# Nanobody swaps against a putative pterin-4-alpha-carbinolamine dehydratase

The target is a putative pterin-4-alpha-carbinolamine dehydratase from unclassified Alphaproteobacteria.

Target sequence: MNNFKNQKCKPCSTKTPKMENSEIRKNLFLLNNWALNDSKDMIYKKFKFKNFSDSLNFVNLVGALAENEGHHPDISLGYGYCLIMIHTHAIKGLSLNDFILATKIDTINLD

Starting nanobody, numbered sequentially along the chain: QVQLVEYGGGSVQAGGYLRLSCVASGSISRILYMGWYRQAPGKERELVASIVGDTSIKYADSVKGRFTISRDNAKNTVYLQMNSLKPEDTAVYYCAAYIRSGGIYFYWGQGTQVTVSS

The predicted pose of the binder on its target:
Amino acid sequence: MNNFKNQKCKPCSTKTPKMENSEIRKNLFLLNNWALNDSKDMIYKKFKFKNFSDSLNFVNLVGALAENEGHHPDISLGYGYCLIMIHTHAIKGLSLNDFILATKIDTINLD
Amino acid sequence: QVQLVEYGGGSVQAGGYLRLSCVASGSISRILYMGWYRQAPGKERELVASIVGDTSIKYADSVKGRFTISRDNAKNTVYLQMNSLKPEDTAVYYCAAYIRSGGIYFYWGQGTQVTVSS
């Protein structure tokens, strides 16, 4: 059973092993509408909002979450949307942290 | 309209403790973020502790091990338990929140004074 929301991101180094493709697919299946890029080193999701103000405030929330977890996404912000892109910079690939953060982002967006 | 009000400030001697609370009232669908900030005279306002959602918590290095943030969602309240207080903790303490109420909005409380004497 997926319990990412109760886990905390842990520091990674260049020696942290990249997640294997089979594990990526398992973890991605447990997420809500996150996609994997062609290079299989980043997961991403576009969030939609009524206006720019709501998008910007959501980005600031994701920022606060990322700071609390010590794991940070790339973010593209526009009117009524933001694109959240998560990867593990140190290994140029995916780690458990990427899935923990994705799950927590979904949790703060629940209505 | 949403309002944040801080309670529990006051004066204590060094080594003492205080418990602050921040009560959110008004038209609230969900509190997404709550944080405690402080501002000492002549200094910038700084983050003391925050909680995003229910489980993602951060503390400033200067208060780790001494301060604890918690929340009670049923009461729309966040707490800051402050133990082993030092004169350097003297400041006005503010709570702040991102709140879903139709959209997402950011609010500050008015602040409460904490004074720690030697």

Every structure and binding outcome here comes from computation, not measurement.

## CDR2 and its neighbours on the target

What is the expected effect of swapping the binder's serine 56, which hydrogen-bonds to target Asn68 and Glu69, to tyrosine? Probably much weaker binding than the starting design, our first reference. No reliable pose emerges, perhaps because the ring cannot fit this small polar site.

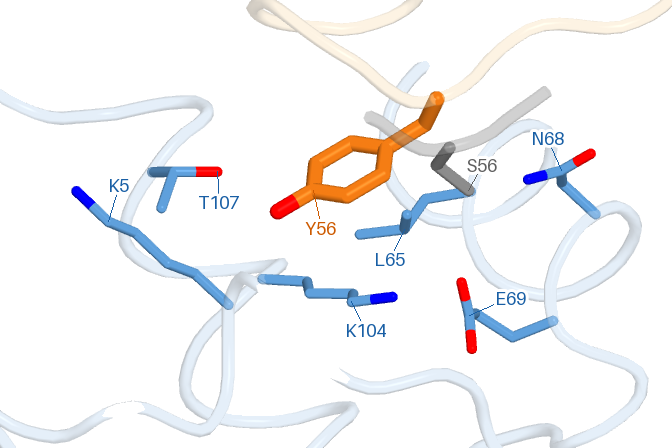
Serine 56 to tyrosine near target Asn68 and Glu69, with the old side chain gray, the new one orange and target residues blue. These views use one predicted model apiece and draw its polar contacts as dashes; only those that persist from model to model count as bonds in the text.

Binder Thr55 hydrogen-bonds to the backbone of target Lys5, while binder Lys58 forms a salt bridge with target Glu67 and rests against Asn68. Do threonine 55 to valine and lysine 58 to alanine together leave predicted affinity intact? It actually rises, and this design becomes the reference. Val55 nestles against target Lys104 and Thr107, bonding to Lys104 through its backbone, and Ala58 still touches Asn68. Valine's methyl groups may suit the carbon-rich parts of those neighbours, but neither swap can be credited alone.

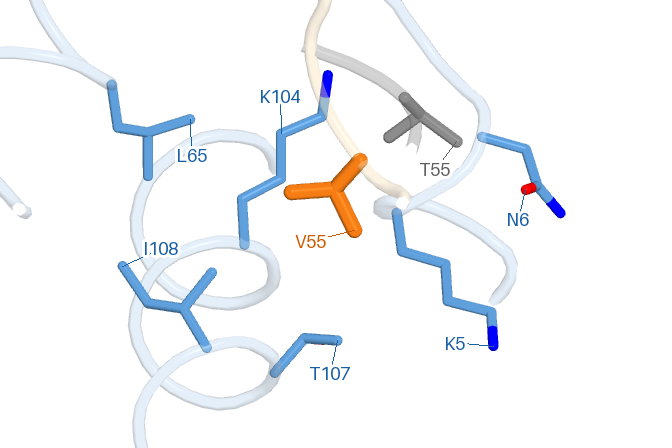
Threonine 55 to valine near target Lys5, Lys104 and Thr107.

Binder Val52 sits against target Ala64, Leu65 and Ile108, and binder Ile57 grazes Lys8 and Asn68. True or false: with valine 52 to methionine and isoleucine 57 to tyrosine, predicted binding falls below the reference? True, by a wide margin. The pose shifts, Met52 trades target Ala64 for Leu61, and Tyr57 makes a backbone hydrogen bond to target Lys8. Either larger side chain could be displacing the loop.

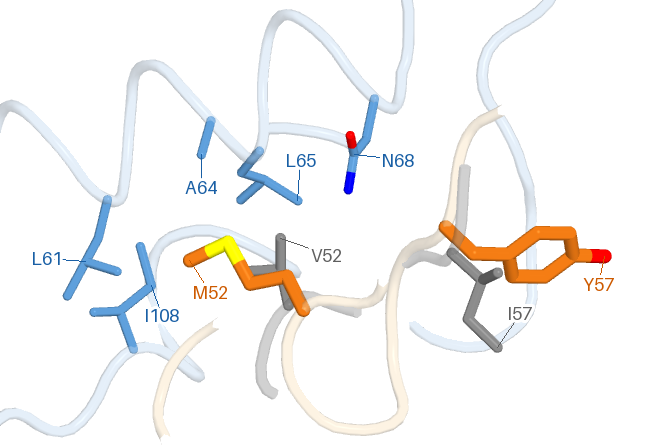
Valine 52 to methionine and isoleucine 57 to tyrosine, with target Leu61, Ala64, Leu65 and Ile108.

Binder Ser56 now hydrogen-bonds to target Glu69. Is serine 56 to arginine a predicted gain, a loss or neutral? A large loss, with no dependable pose. A positive charge might complement the glutamate, but size seems to matter more.

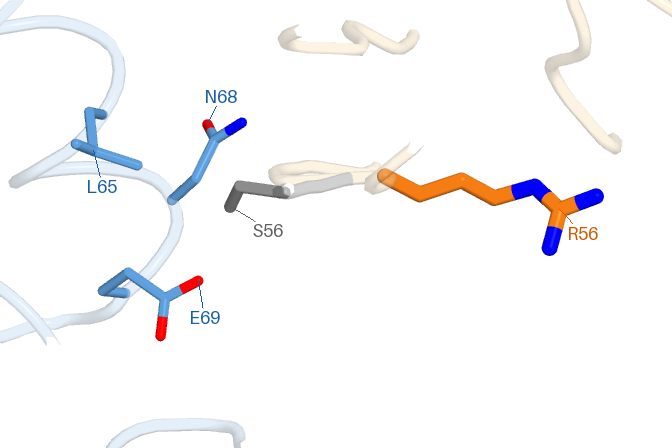
Serine 56 to arginine, laid onto the earlier design's pose, near target Asn68 and Glu69.

## The target's helical face from Asp54 to Leu65

In CDR3, binder Ile104 lies against target Asn57 and Phe58, and its backbone bonds to Asp54 and Asn57. Would isoleucine 104 to threonine be expected to bind more weakly or more strongly? More weakly, most likely. Thr104 keeps Asn57 but loses Phe58 and Asp54, suggesting that a smaller, polar side chain covers the aromatic ring poorly.

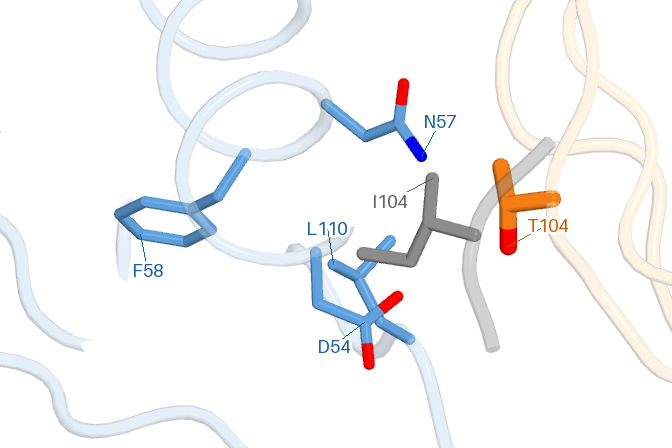
Isoleucine 104 to threonine near target Asp54, Asn57 and Phe58.

What is the expected outcome of valine 52 to isoleucine, where the binder meets target Ala64, Leu65 and Ile108? Probably improved binding, so the swap joins the reference. Ile52 touches Ala64 and Leu65, and binder Asp54 gains a salt bridge with target Lys5, while binder Ser56 loses target Glu69. The extra carbon may fill the hydrophobic patch better, although Ile52 itself gains no partner and loses Ile108.

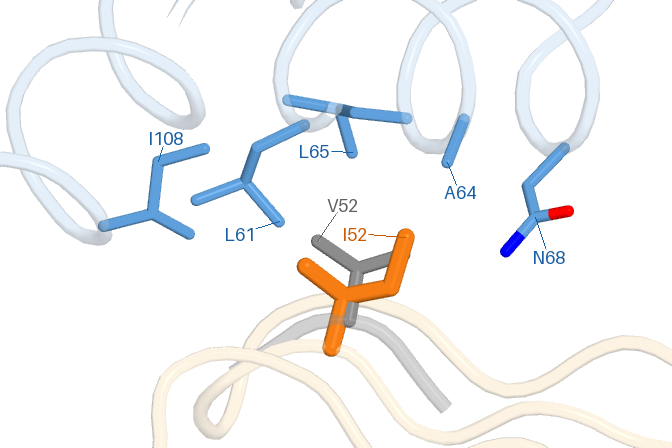
Valine 52 to isoleucine near target Ala64, Leu65 and Ile108.

Does isoleucine 104 to asparagine, at the binder's contact with target Asp54, Asn57 and Phe58, preserve predicted affinity? No, it drops sharply, and the complex has no convincing pose. As with threonine, a polar group appears unwelcome beside Phe58.

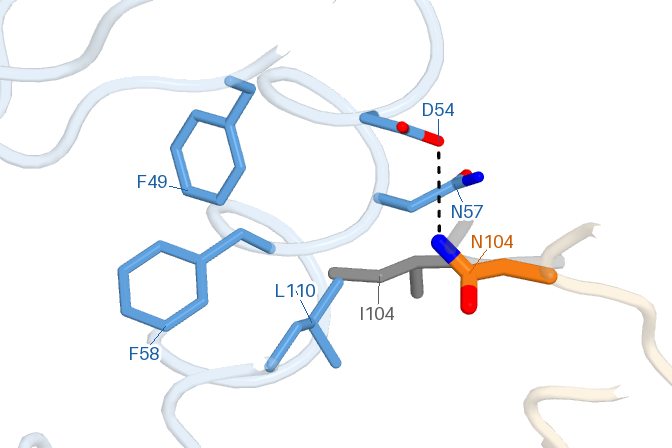
Isoleucine 104 to asparagine near target Asp54, Asn57 and Phe58.

Binder Tyr98 spreads across target Asn57, Asn60 and Leu61. True or false: tyrosine 98 to lysine lowers predicted binding? True, and heavily. Lys98 hydrogen-bonds to Asn57 but gives up the packing, and binder Tyr33 also loses Leu61. A flexible, charged chain is probably a poor substitute for a broad ring here.

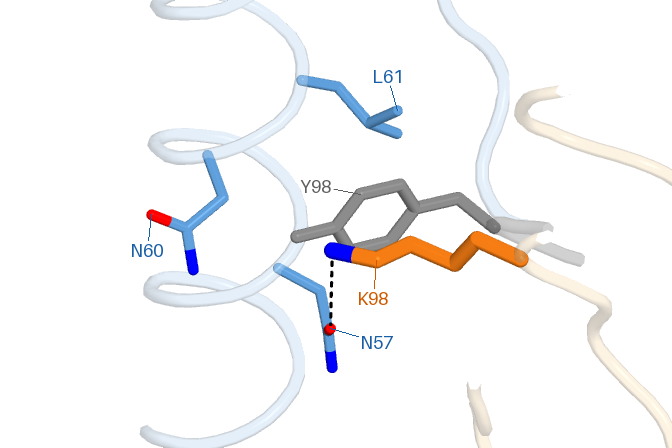
Tyrosine 98 to lysine near target Asn57, Asn60 and Leu61.

## Contacts across the three loops

In the current reference, binder Ser56 hydrogen-bonds to target Asn68. Does serine 56 to methionine count as a predicted gain, a loss or neutral? A severe loss, again without a trustworthy pose. Aromatic, charged and now nonpolar replacements share extra bulk and the removal of serine's short-range hydroxyl, either of which may be responsible.

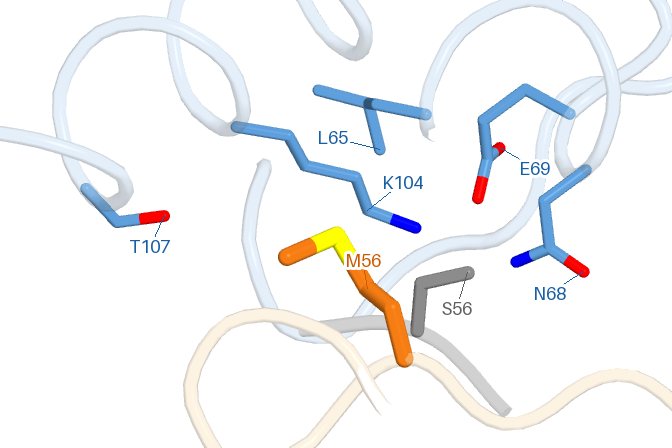
Serine 56 to methionine near target Leu65, Asn68 and Glu69.

Binder Gly53 has no stable partner, and binder Asp54 pairs with target Lys5. Would glycine 53 to serine with aspartate 54 to phenylalanine weaken or strengthen predicted binding? Weaken it greatly. Ser53 only brushes target Thr107, and Phe54 finds no lasting contact. The missing salt bridge is a plausible cause, though the swaps are not separated.

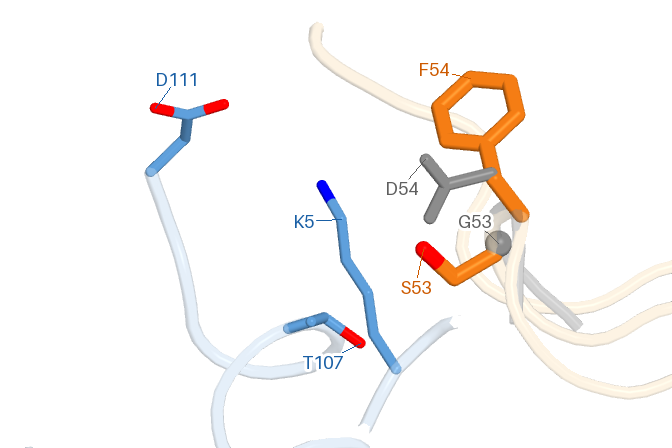
Glycine 53 to serine and aspartate 54 to phenylalanine, with target Lys5, Thr107 and Asp111.

In CDR1, binder Leu32 leans on target Leu61. What should we expect from leucine 32 to glutamate? Probably far poorer binding, with no well-defined pose. Burying a charge against leucine would cost it water without supplying a polar partner.

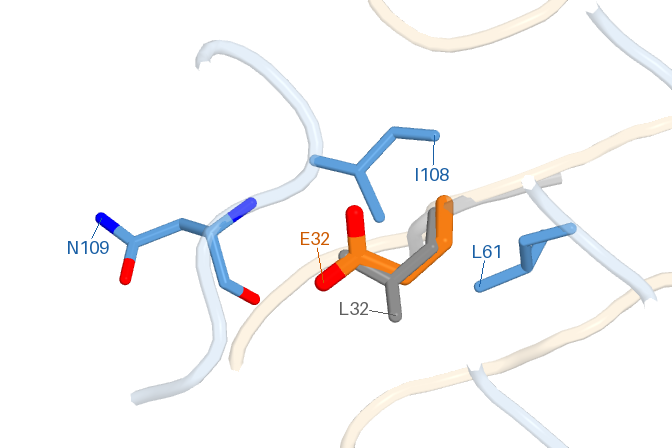
Leucine 32 to glutamate near target Leu61 and Ile108.

Binder Gly103 just reaches target Asp54. Does predicted affinity hold up with glycine 103 to alanine? No, it falls steeply. Ala103 makes the same faint contact, but binder Ile104 loses its backbone bond to target Asp54. The loop may need a backbone shape that glycine adopts more easily.

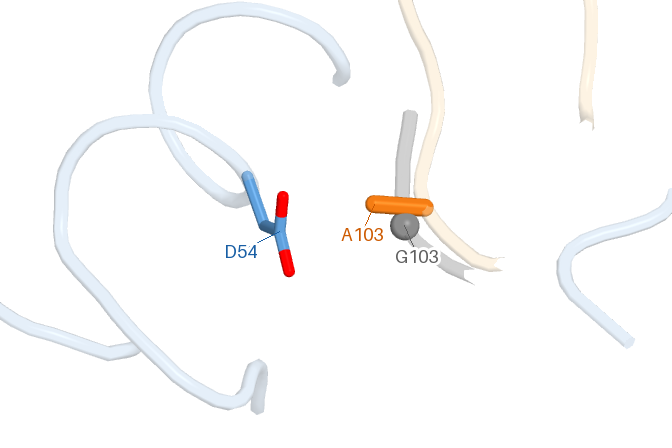
Glycine 103 to alanine beside target Asp54.

True or false: leucine 32 to isoleucine, at the binder's contact with target Leu61, is predicted to bind less well? False; it is about level, and the reference stays. Ile32 touches both Leu61 and Ile108, and binder Arg30 gains hydrogen bonds to the target backbone, without clear benefit. Either hydrophobic isomer seems to serve.

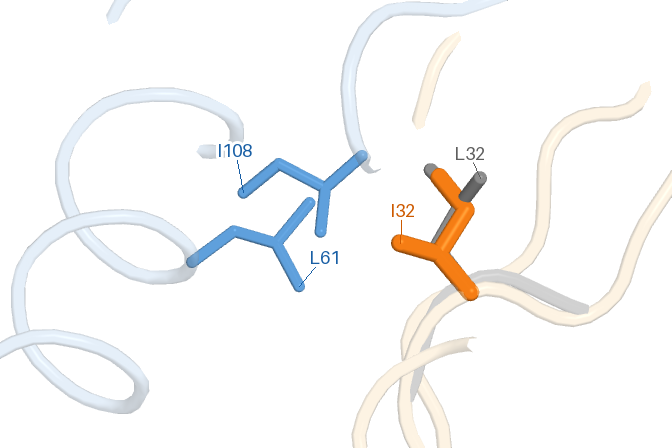
Leucine 32 to isoleucine near target Leu61 and Ile108.

Binder Tyr105 has only glancing contact with target Asn57. Is tyrosine 105 to asparagine a gain, a loss or neutral in prediction? Roughly neutral, and the swap is not kept. Asn105 is just as marginal, so the ring probably contributes little to the interface.

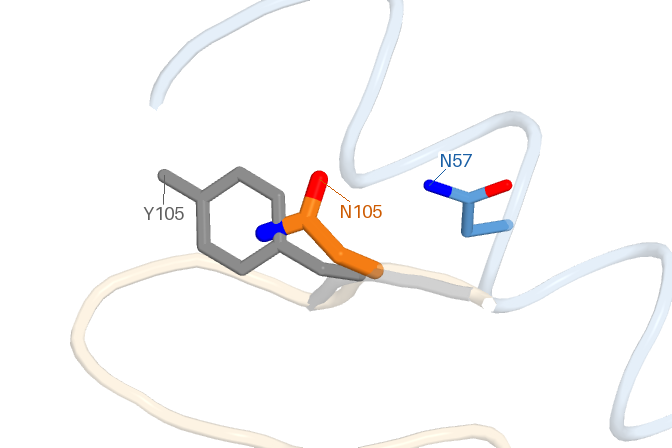
Tyrosine 105 to asparagine beside target Asn57.

## CDR2 beside the target's helices

Binder Val55 fits against target Lys104 and Thr107. Would valine 55 to glutamine be expected to bind more weakly or more strongly? Much more weakly. Gln55 hydrogen-bonds to target Asn6, but valine's contacts vanish, as does the salt bridge from binder Asp54 to target Lys5. A compact, branched side chain likely seats this loop better.

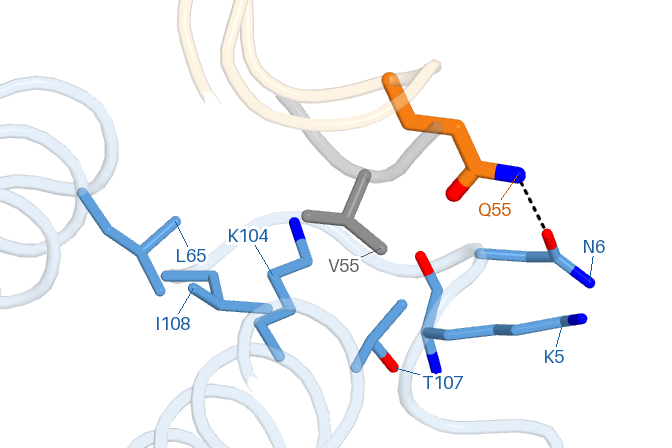
Valine 55 to glutamine near target Lys5, Asn6, Lys104 and Thr107.

Binder Tyr33 covers target Leu61 and Ala64, and binder Ser56 bonds to Asn68. What is expected from tyrosine 33 to lysine with serine 56 to threonine? Probably greatly diminished binding, with no credible pose. The charge may disrupt the hydrophobic patch, or threonine's methyl may crowd its site; this design cannot tell us which.

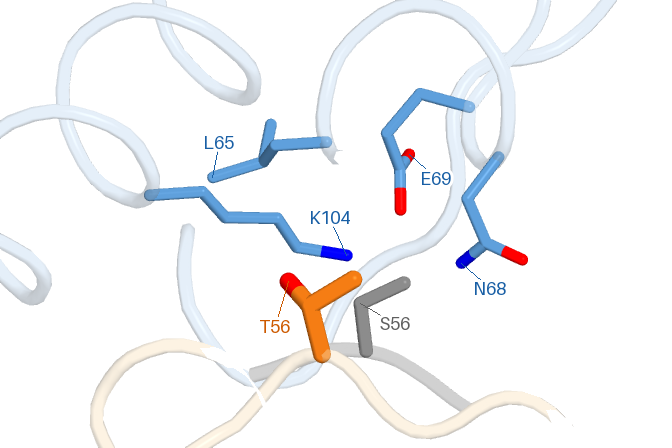
Serine 56 to threonine near target Asn68 and Glu69.

Does glycine 53 to valine, at a binder position with no consistent target contact, leave predicted affinity intact? It increases, making this the reference. Val53 lightly touches target Thr107 and Ile108, binder Ile52 regains Ile108, and binder Arg30 bonds to the backbone of target Thr107 and Leu110. Valine may steady the loop, though its slight contacts do not fully explain the gain. Since the position can take a side chain, the earlier loss with serine here may owe more to phenylalanine 54.

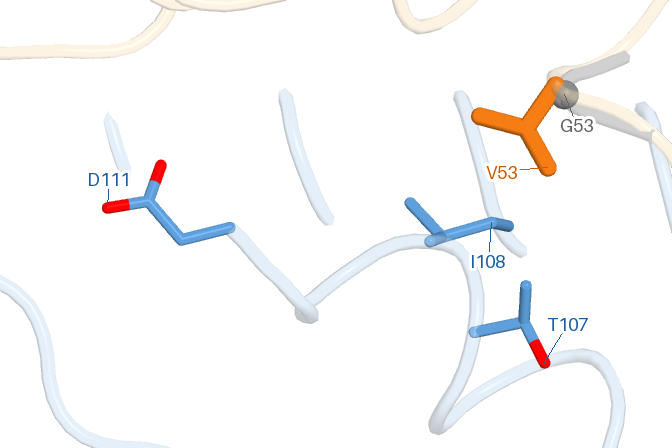
Glycine 53 to valine near target Thr107, Ile108 and Asp111.

## The interface as a whole

The best design carries valine 52 to isoleucine, glycine 53 to valine, threonine 55 to valine and lysine 58 to alanine. Its interface is confidently modelled, and its predicted binding is far better than at the start.

Its sequence: QVQLVEYGGGSVQAGGYLRLSCVASGSISRILYMGWYRQAPGKERELVASIIVDVSIAYADSVKGRFTISRDNAKNTVYLQMNSLKPEDTAVYYCAAYIRSGGIYFYWGQGTQVTVSS

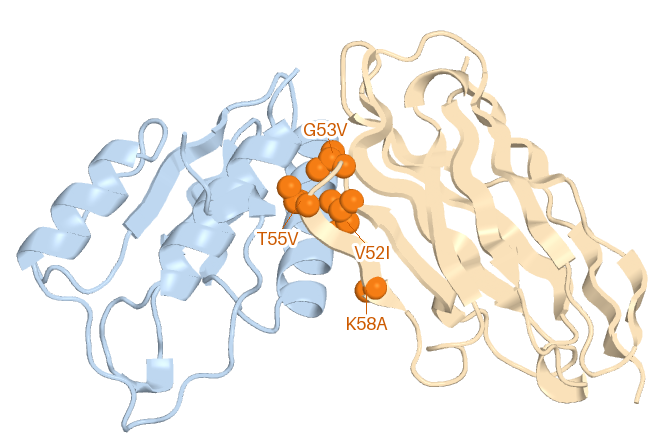
The whole final complex, with the target pale blue, the binder pale orange and side chains that differ from the start as orange spheres.

The predictions favor hydrophobic cover for the target's Phe58, Leu61, Ala64, Leu65 and Ile108. On the binder, that means leucine or isoleucine at 32, isoleucine at 52 and 104, and tyrosine at 98 and probably 33. Compact valines at 53 and 55 suit the stretch around target Lys104 and Thr107.

Around this core, the favored design uses binder Ser56 to reach target Asn68, binder Asp54 to pair with target Lys5, and binder Arg30 to bond with the backbone of target Thr107, Ile108 and Leu110. Binder position 105 appears tolerant, and the salt bridge from 58 seems dispensable. The predictions argue against bulk at binder position 56, a long polar chain at 55, charge at 32 or 98, polar replacements at 104, and even an added methyl at Gly103.